The target is a cold shock domain-containing protein from Gammaproteobacteria: MEDPEYYKGIINTYNHLKGFGFIRREKGKDVFFFFEDFIERNANITIGDTVKFIIEKKPKGPRAFKIEVVSGIDQH

The starting design is a 73-residue minibinder: QNFNLANGPAADALAALEMIERHVDDLDDYPGWVQTVLEHFAKEVRSEREMEELRQVGELGRRRFRELLRARQ

Predicted starting complex, target first:
Amino acid sequence: MEDPEYYKGIINTYNHLKGFGFIRREKGKDVFFFFEDFIERNANITIGDTVKFIIEKKPKGPRAFKIEVVSGIDQH
Amino acid sequence: QNFNLANGPAADALAALEMIERHVDDLDDYPGWVQTVLEHFAKEVRSEREMEELRQVGELGRRRFRELLRARQ
């Protein structure tokens, strides 16, 4: 089984009370996410976190899934 | 400051649409995100009233999309 292609981005906006936001990519459009799509149930989501994720391939706007924080404390 | 937003799925959907509106440079994605938001919060609907409210948020989203298109020419 091949690894799925994933993307990287930075949490640009996050509504922590209602559980959604946008991930900003270096290249491409911003990607919408729901908190429920993070792999970690207790993910500590902070604006500015670098995340990796896959994009749902739907005919509608891109949505991030299987989201993981990759350098919340540790900058690249 | 507490807004007197209705609690429940329609209020959550409205907040999501407001965030989407602030983030959309490419309007091609806006209708898709409206649909995504509606589908997500529909799972939390527990009454006919909540479903009606959520439907109204969807109609607002479509109207806002047309308004944004006109503003760009």

The site centres on the target's aromatic strand residues F20, F22, F32 and F34, bordered by loops carrying K18, K29 and K60. The binder lays its first two helices across it. All structures and outcomes here are computed predictions, not measurements. Each variant is built on and compared with the reference, the best design so far, initially the starting sequence. Mutations are always in the binder.

Should D29N/F41L be considered a gain-of-binding variant?

No, predicted binding falls sharply. In helix 2, D29 forms a salt bridge with target K29 and F41 rests against target F34. The variant cannot be placed reliably, so the lost charge and the lost ring are both only suspects.

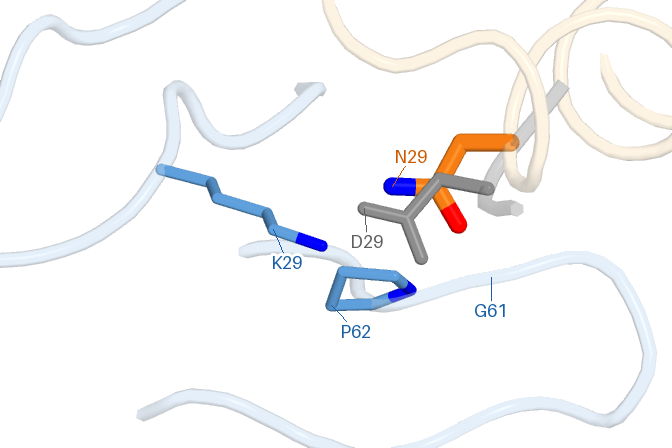
D29N near target K29, G61 and P62, with the old side chain gray, the new one orange and target residues blue. These views use one predicted model apiece and draw its polar contacts as dashes; some don't hold up in repeat predictions, and the text doesn't count them.

How does R22Q look for binding?

Promising: predicted binding improves, and this becomes the reference. Neither arginine nor glutamine at this helix 1 position keeps hold of the target, so contacts do not explain the gain.

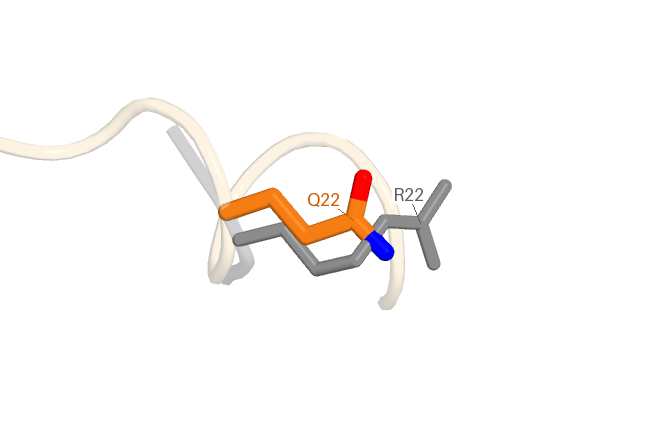
R22Q, with no target residue near enough to draw.

True or false: M19L/G32R would outperform the reference in binding the target.

False, it is predicted to underperform. In helix 1, leucine keeps methionine's contacts with target T13, F20, G21 and F22 but misses N15. In helix 2, arginine meets target K60 and G61, where glycine only grazes K60. Branched leucine may fit less well than flexible methionine, though either mutation could be responsible.

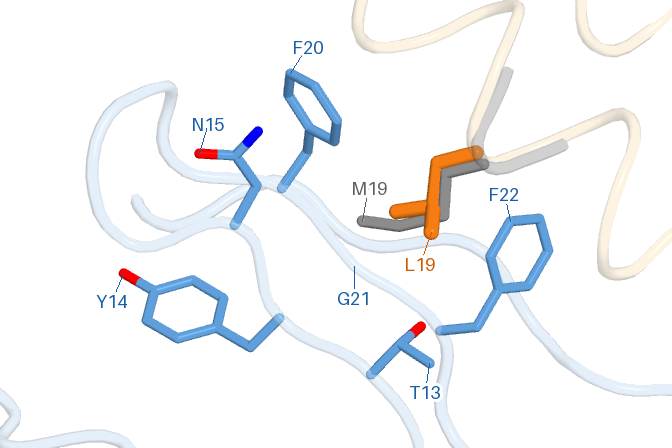
M19L among target T13, N15, F20, G21 and F22.

Might W33L/T36D be expected to bind the target more poorly?

No; it should bind far better, and it becomes the reference. In helix 2, L33 keeps target F32 and G61 and adds R63, giving up tryptophan's contacts with F22 and P62. Position 36 leaves target F34 for P59, K60 and R63: the aspartate hydrogen-bonds to the backbone of K60 and G61 and forms a salt bridge with R63. A carboxylate plausibly suits this basic loop, and the smaller leucine may make room, but their contributions cannot be separated.

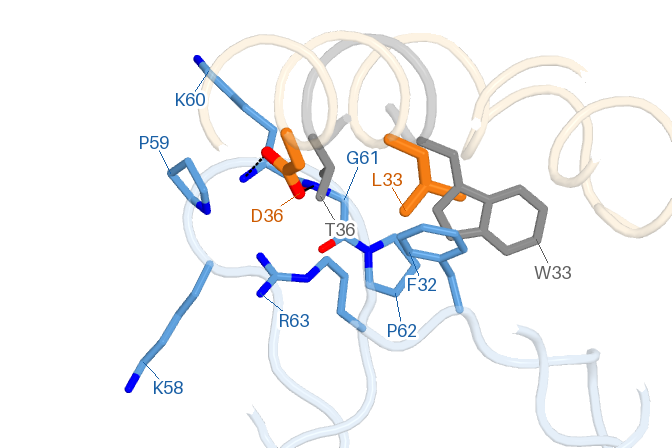
W33L/T36D beside target F32 and the stretch from K58 to R63.

Should E18R be considered a gain-of-binding variant?

No, the predicted effect is about neutral, and the reference stays. Neither residue steadily engages the target from this spot in helix 1, which may be why reversing the charge matters little.

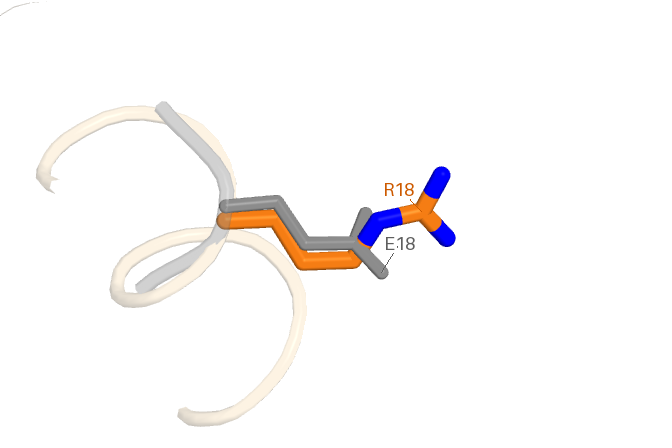
E18R, with no target residue close enough to show.

How does Q35E/E39D look for binding?

Unremarkable, with modelled binding essentially unchanged, so neither mutation is kept. Before and after, helix 2 position 35 lies against target K60 and position 39 only brushes target P59. The added negative charge yields no salt bridge.

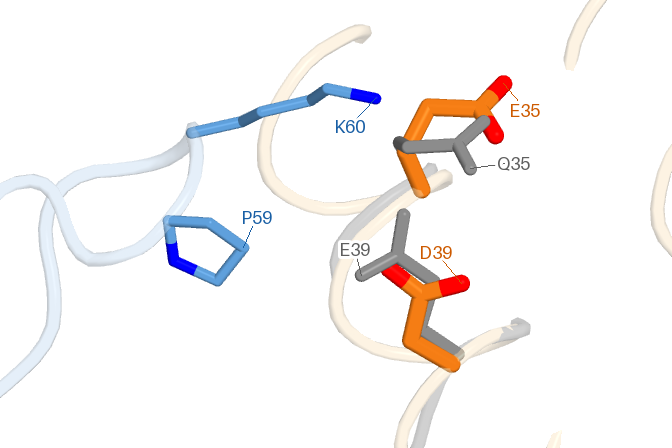
Q35E/E39D beside target P59 and K60.

True or false: D12Y/L33Y would bind the target better than the reference.

False, weaker binding is predicted. In helix 1, Y12 still touches target K18 but cannot form aspartate's salt bridge. Y33 adds a hydrogen bond to the backbone of target P62, while binder D26 stops packing against target K29. The lost charge pair or the extra bulk at 33 may outweigh the new bond.

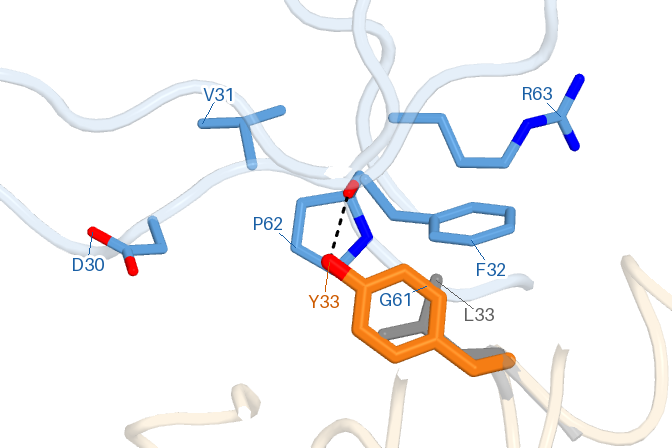
L33Y near target F32, G61, P62 and R63.

Might H23I/F41M be expected to bind more poorly?

Yes, much poorer binding is expected. In the reference, H23 of helix 1 hydrogen-bonds to target T13 and leans on F22, while binder F41 now meets target F20. Isoleucine cannot make that bond and methionine has no ring, but without a trustworthy pose for the variant these explanations are tentative.

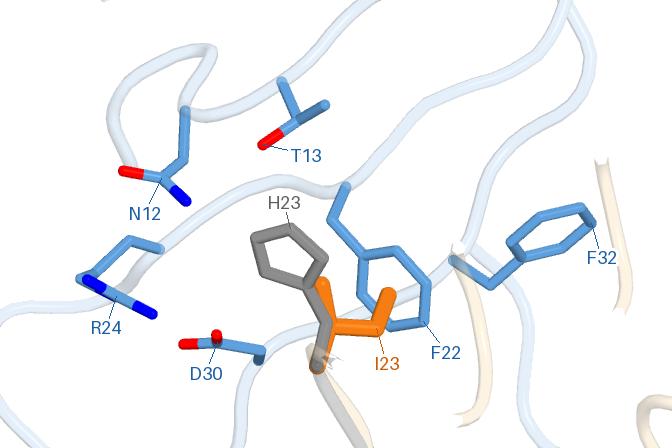
H23I laid onto the reference's pose, near target T13, F22 and D30.

Should A16L/E39D be considered a gain-of-binding variant?

No, it suffers a large predicted loss. In helix 1, A16 touches only target F20, whereas leucine also reaches F22, F32 and F34. Binder D39 gains a salt bridge with target K60. Yet binder M19 loses target G21, and binder H23 and D25 lose hydrogen bonds to target T13 and D30, respectively. Since E39D is tolerated alongside Q35E, the likelier cause is leucine wedging helix 1 out of position.

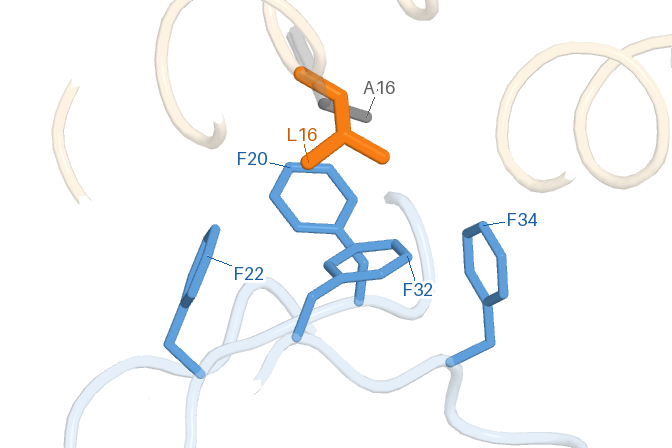
A16L facing target F20, F22, F32 and F34.

How does E39N look for binding?

Poor; computed binding deteriorates. Glutamate skims target P59 and asparagine skims K60, but nearby binder D36 loses its contact with target P59 and its hydrogen bond to the K60 backbone. A negative charge at 39 may help hold this basic loop in place.

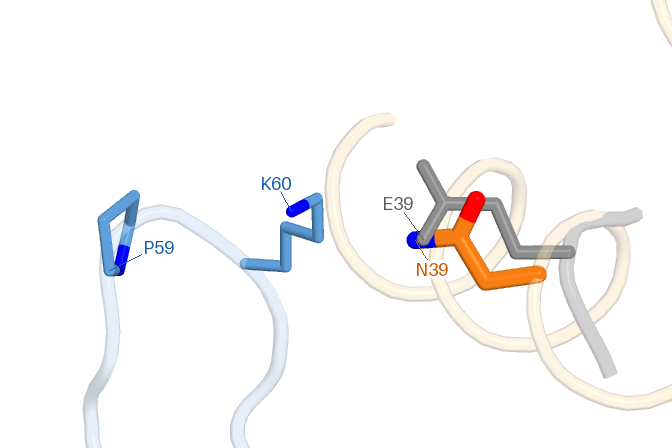
E39N next to target P59 and K60.

True or false: P31L/G58S would outperform the reference.

True, it is predicted to bind better and becomes the reference. Neither position, in helices 2 and 3, has lasting target contact before or after. Elsewhere, binder H23 gains a hydrogen bond to target D30 and binder V24 meets target F22, while binder D25 releases target K29 and D30. Replacing proline and glycine may steady the helices, though neither mutation is tested alone.

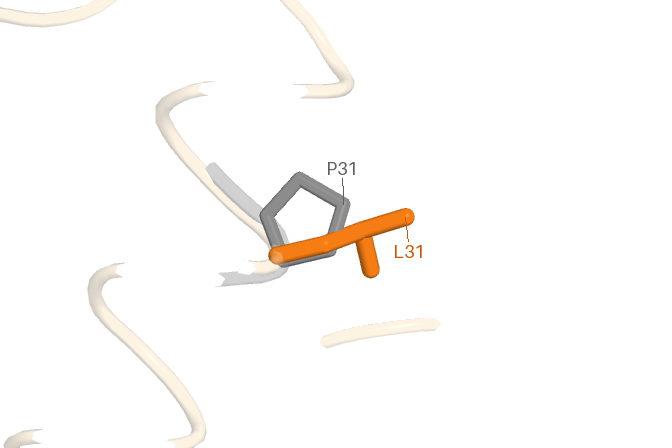
P31L, with no target residue within drawing range.

Might V45A/E52R be expected to bind more poorly?

No; binding should be similar, and the reference stands. Loop position 45 and helix 3 position 52 make no sustained target contact in either form. A salt bridge appears between binder K43 and target E36, without evident benefit.

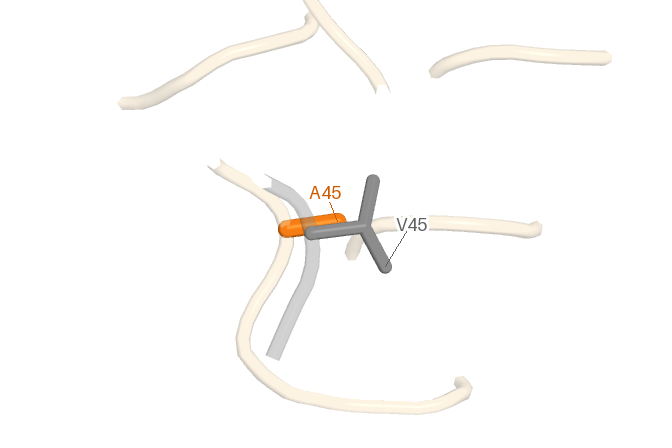
V45A, with no target residue close enough to appear.

Should D12P/I20L be considered a gain-of-binding variant?

No, it is predicted to lose binding. In helix 1, L20 touches target F22 and F32 as isoleucine does. P12 stays beside target K18 but forfeits the salt bridge, and binder A15 loses that lysine too. The parallel with D12Y/L33Y suggests that the aspartate matters, although neither variant isolates it.

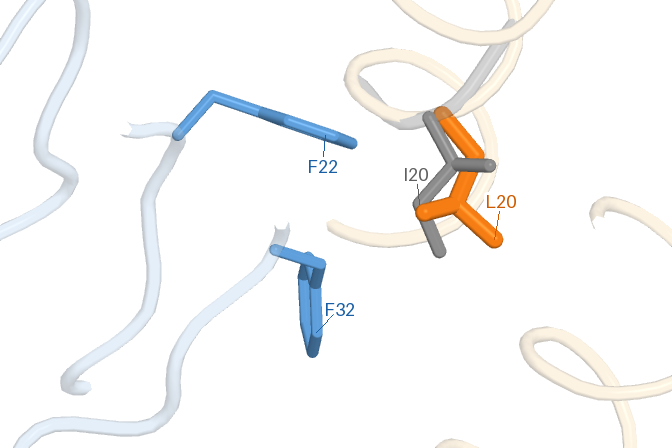
I20L against target F22 and F32.

How does L27P/E59R look for binding?

Unremarkable: predicted binding is about the same, and the pair is dropped. These positions in helices 2 and 3 have no persistent target contact either way. Binder D36 loses its salt bridge with target R63, which suggests that this pairing is not essential.

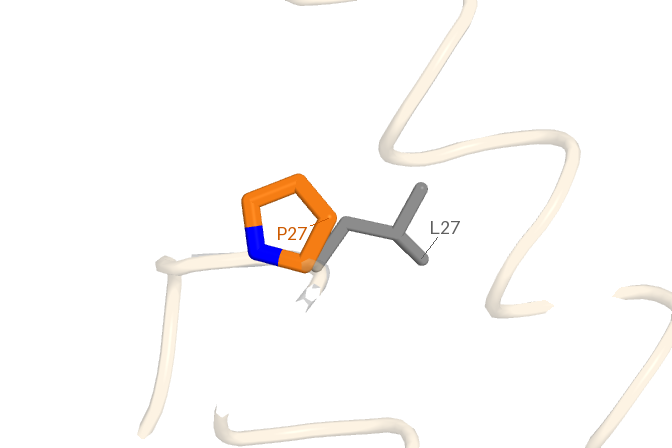
L27P, with no target residue near enough to include.

True or false: L33F/F41I would beat the reference in binding the target.

False, it is predicted to fall far short. F33 trades target R63 for F22 and P62, while I41 loses phenylalanine's contact with target F20. Binder I20 and V24 also part from target F32 and F22, respectively. The ring at 33 may crowd its neighbours, and the shorter residue at 41 may leave a gap.

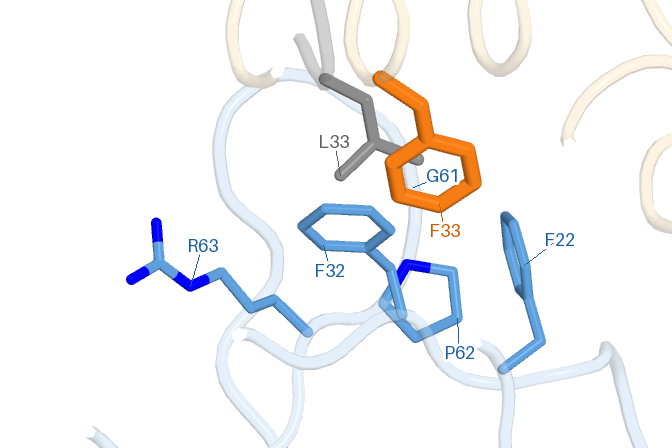
L33F among target F22, F32, G61, P62 and R63.

Might A15L/A16L be expected to bind more poorly?

Yes, poorer binding is expected. In helix 1, position 15 switches from target K18 to F20, and L16 spreads beyond target F20 to F32 and F34. As with A16L/E39D, binder M19 loses target G21 and binder H23 loses its bond to target T13, again suggesting that bulk at 16 unseats the helix.

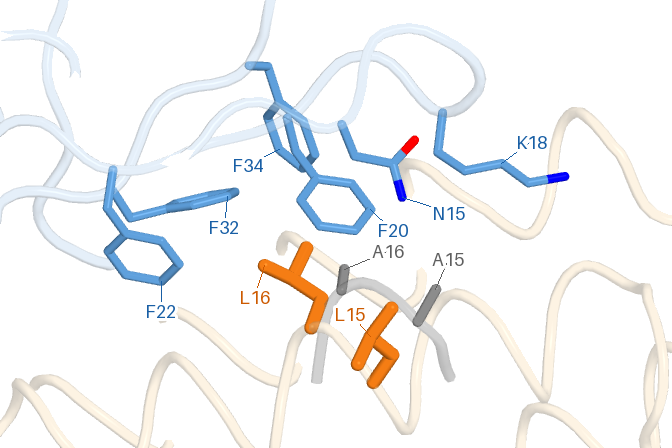
A15L/A16L near target K18, F20, F32 and F34.

The best design overall carries R22Q/P31L/W33L/T36D/G58S and is predicted to bind far better than the start, with a confidently modelled interface: QNFNLANGPAADALAALEMIEQHVDDLDDYLGLVQDVLEHFAKEVRSEREMEELRQVSELGRRRFRELLRARQ

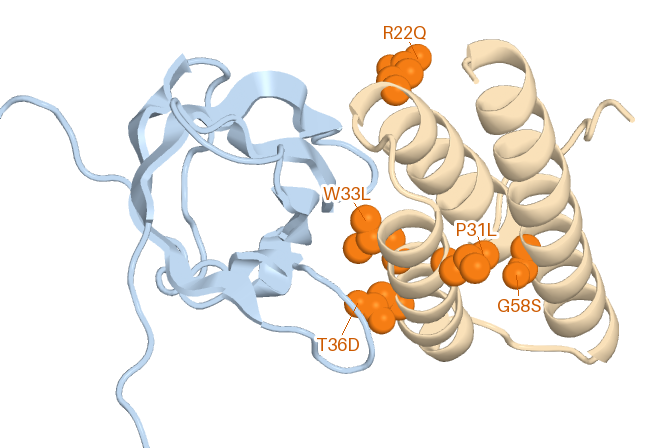
The final complex, with the target pale blue, the binder pale orange and side chains that differ from the start as orange spheres.

The predictions favor a binder that covers the target's phenylalanines with closely fitted nonpolar side chains: a small A16, a flexible M19, aliphatic I20, V24, L33 and V37, and an aromatic F41. Around them sit polar partners. Binder D12 pairs with target K18, binder D26 and D29 with target K29, binder H23 with target T13 and D30, and binder H40 with target E36. The largest gain combines leucine at 33 with an aspartate at 36 that grips the backbone of target K60 and G61. Outside the main contacts, the predictions favor glutamine at 22, an acid at 39, and L31 together with S58.

They disfavor asparagine at 39 and, on the evidence of paired mutations only, bulk at 16, aromatic rings at 33, and replacing D12, M19, H23, D29 or F41. Above all, they caution against larger side chains that add contacts of their own while costing their neighbours theirs.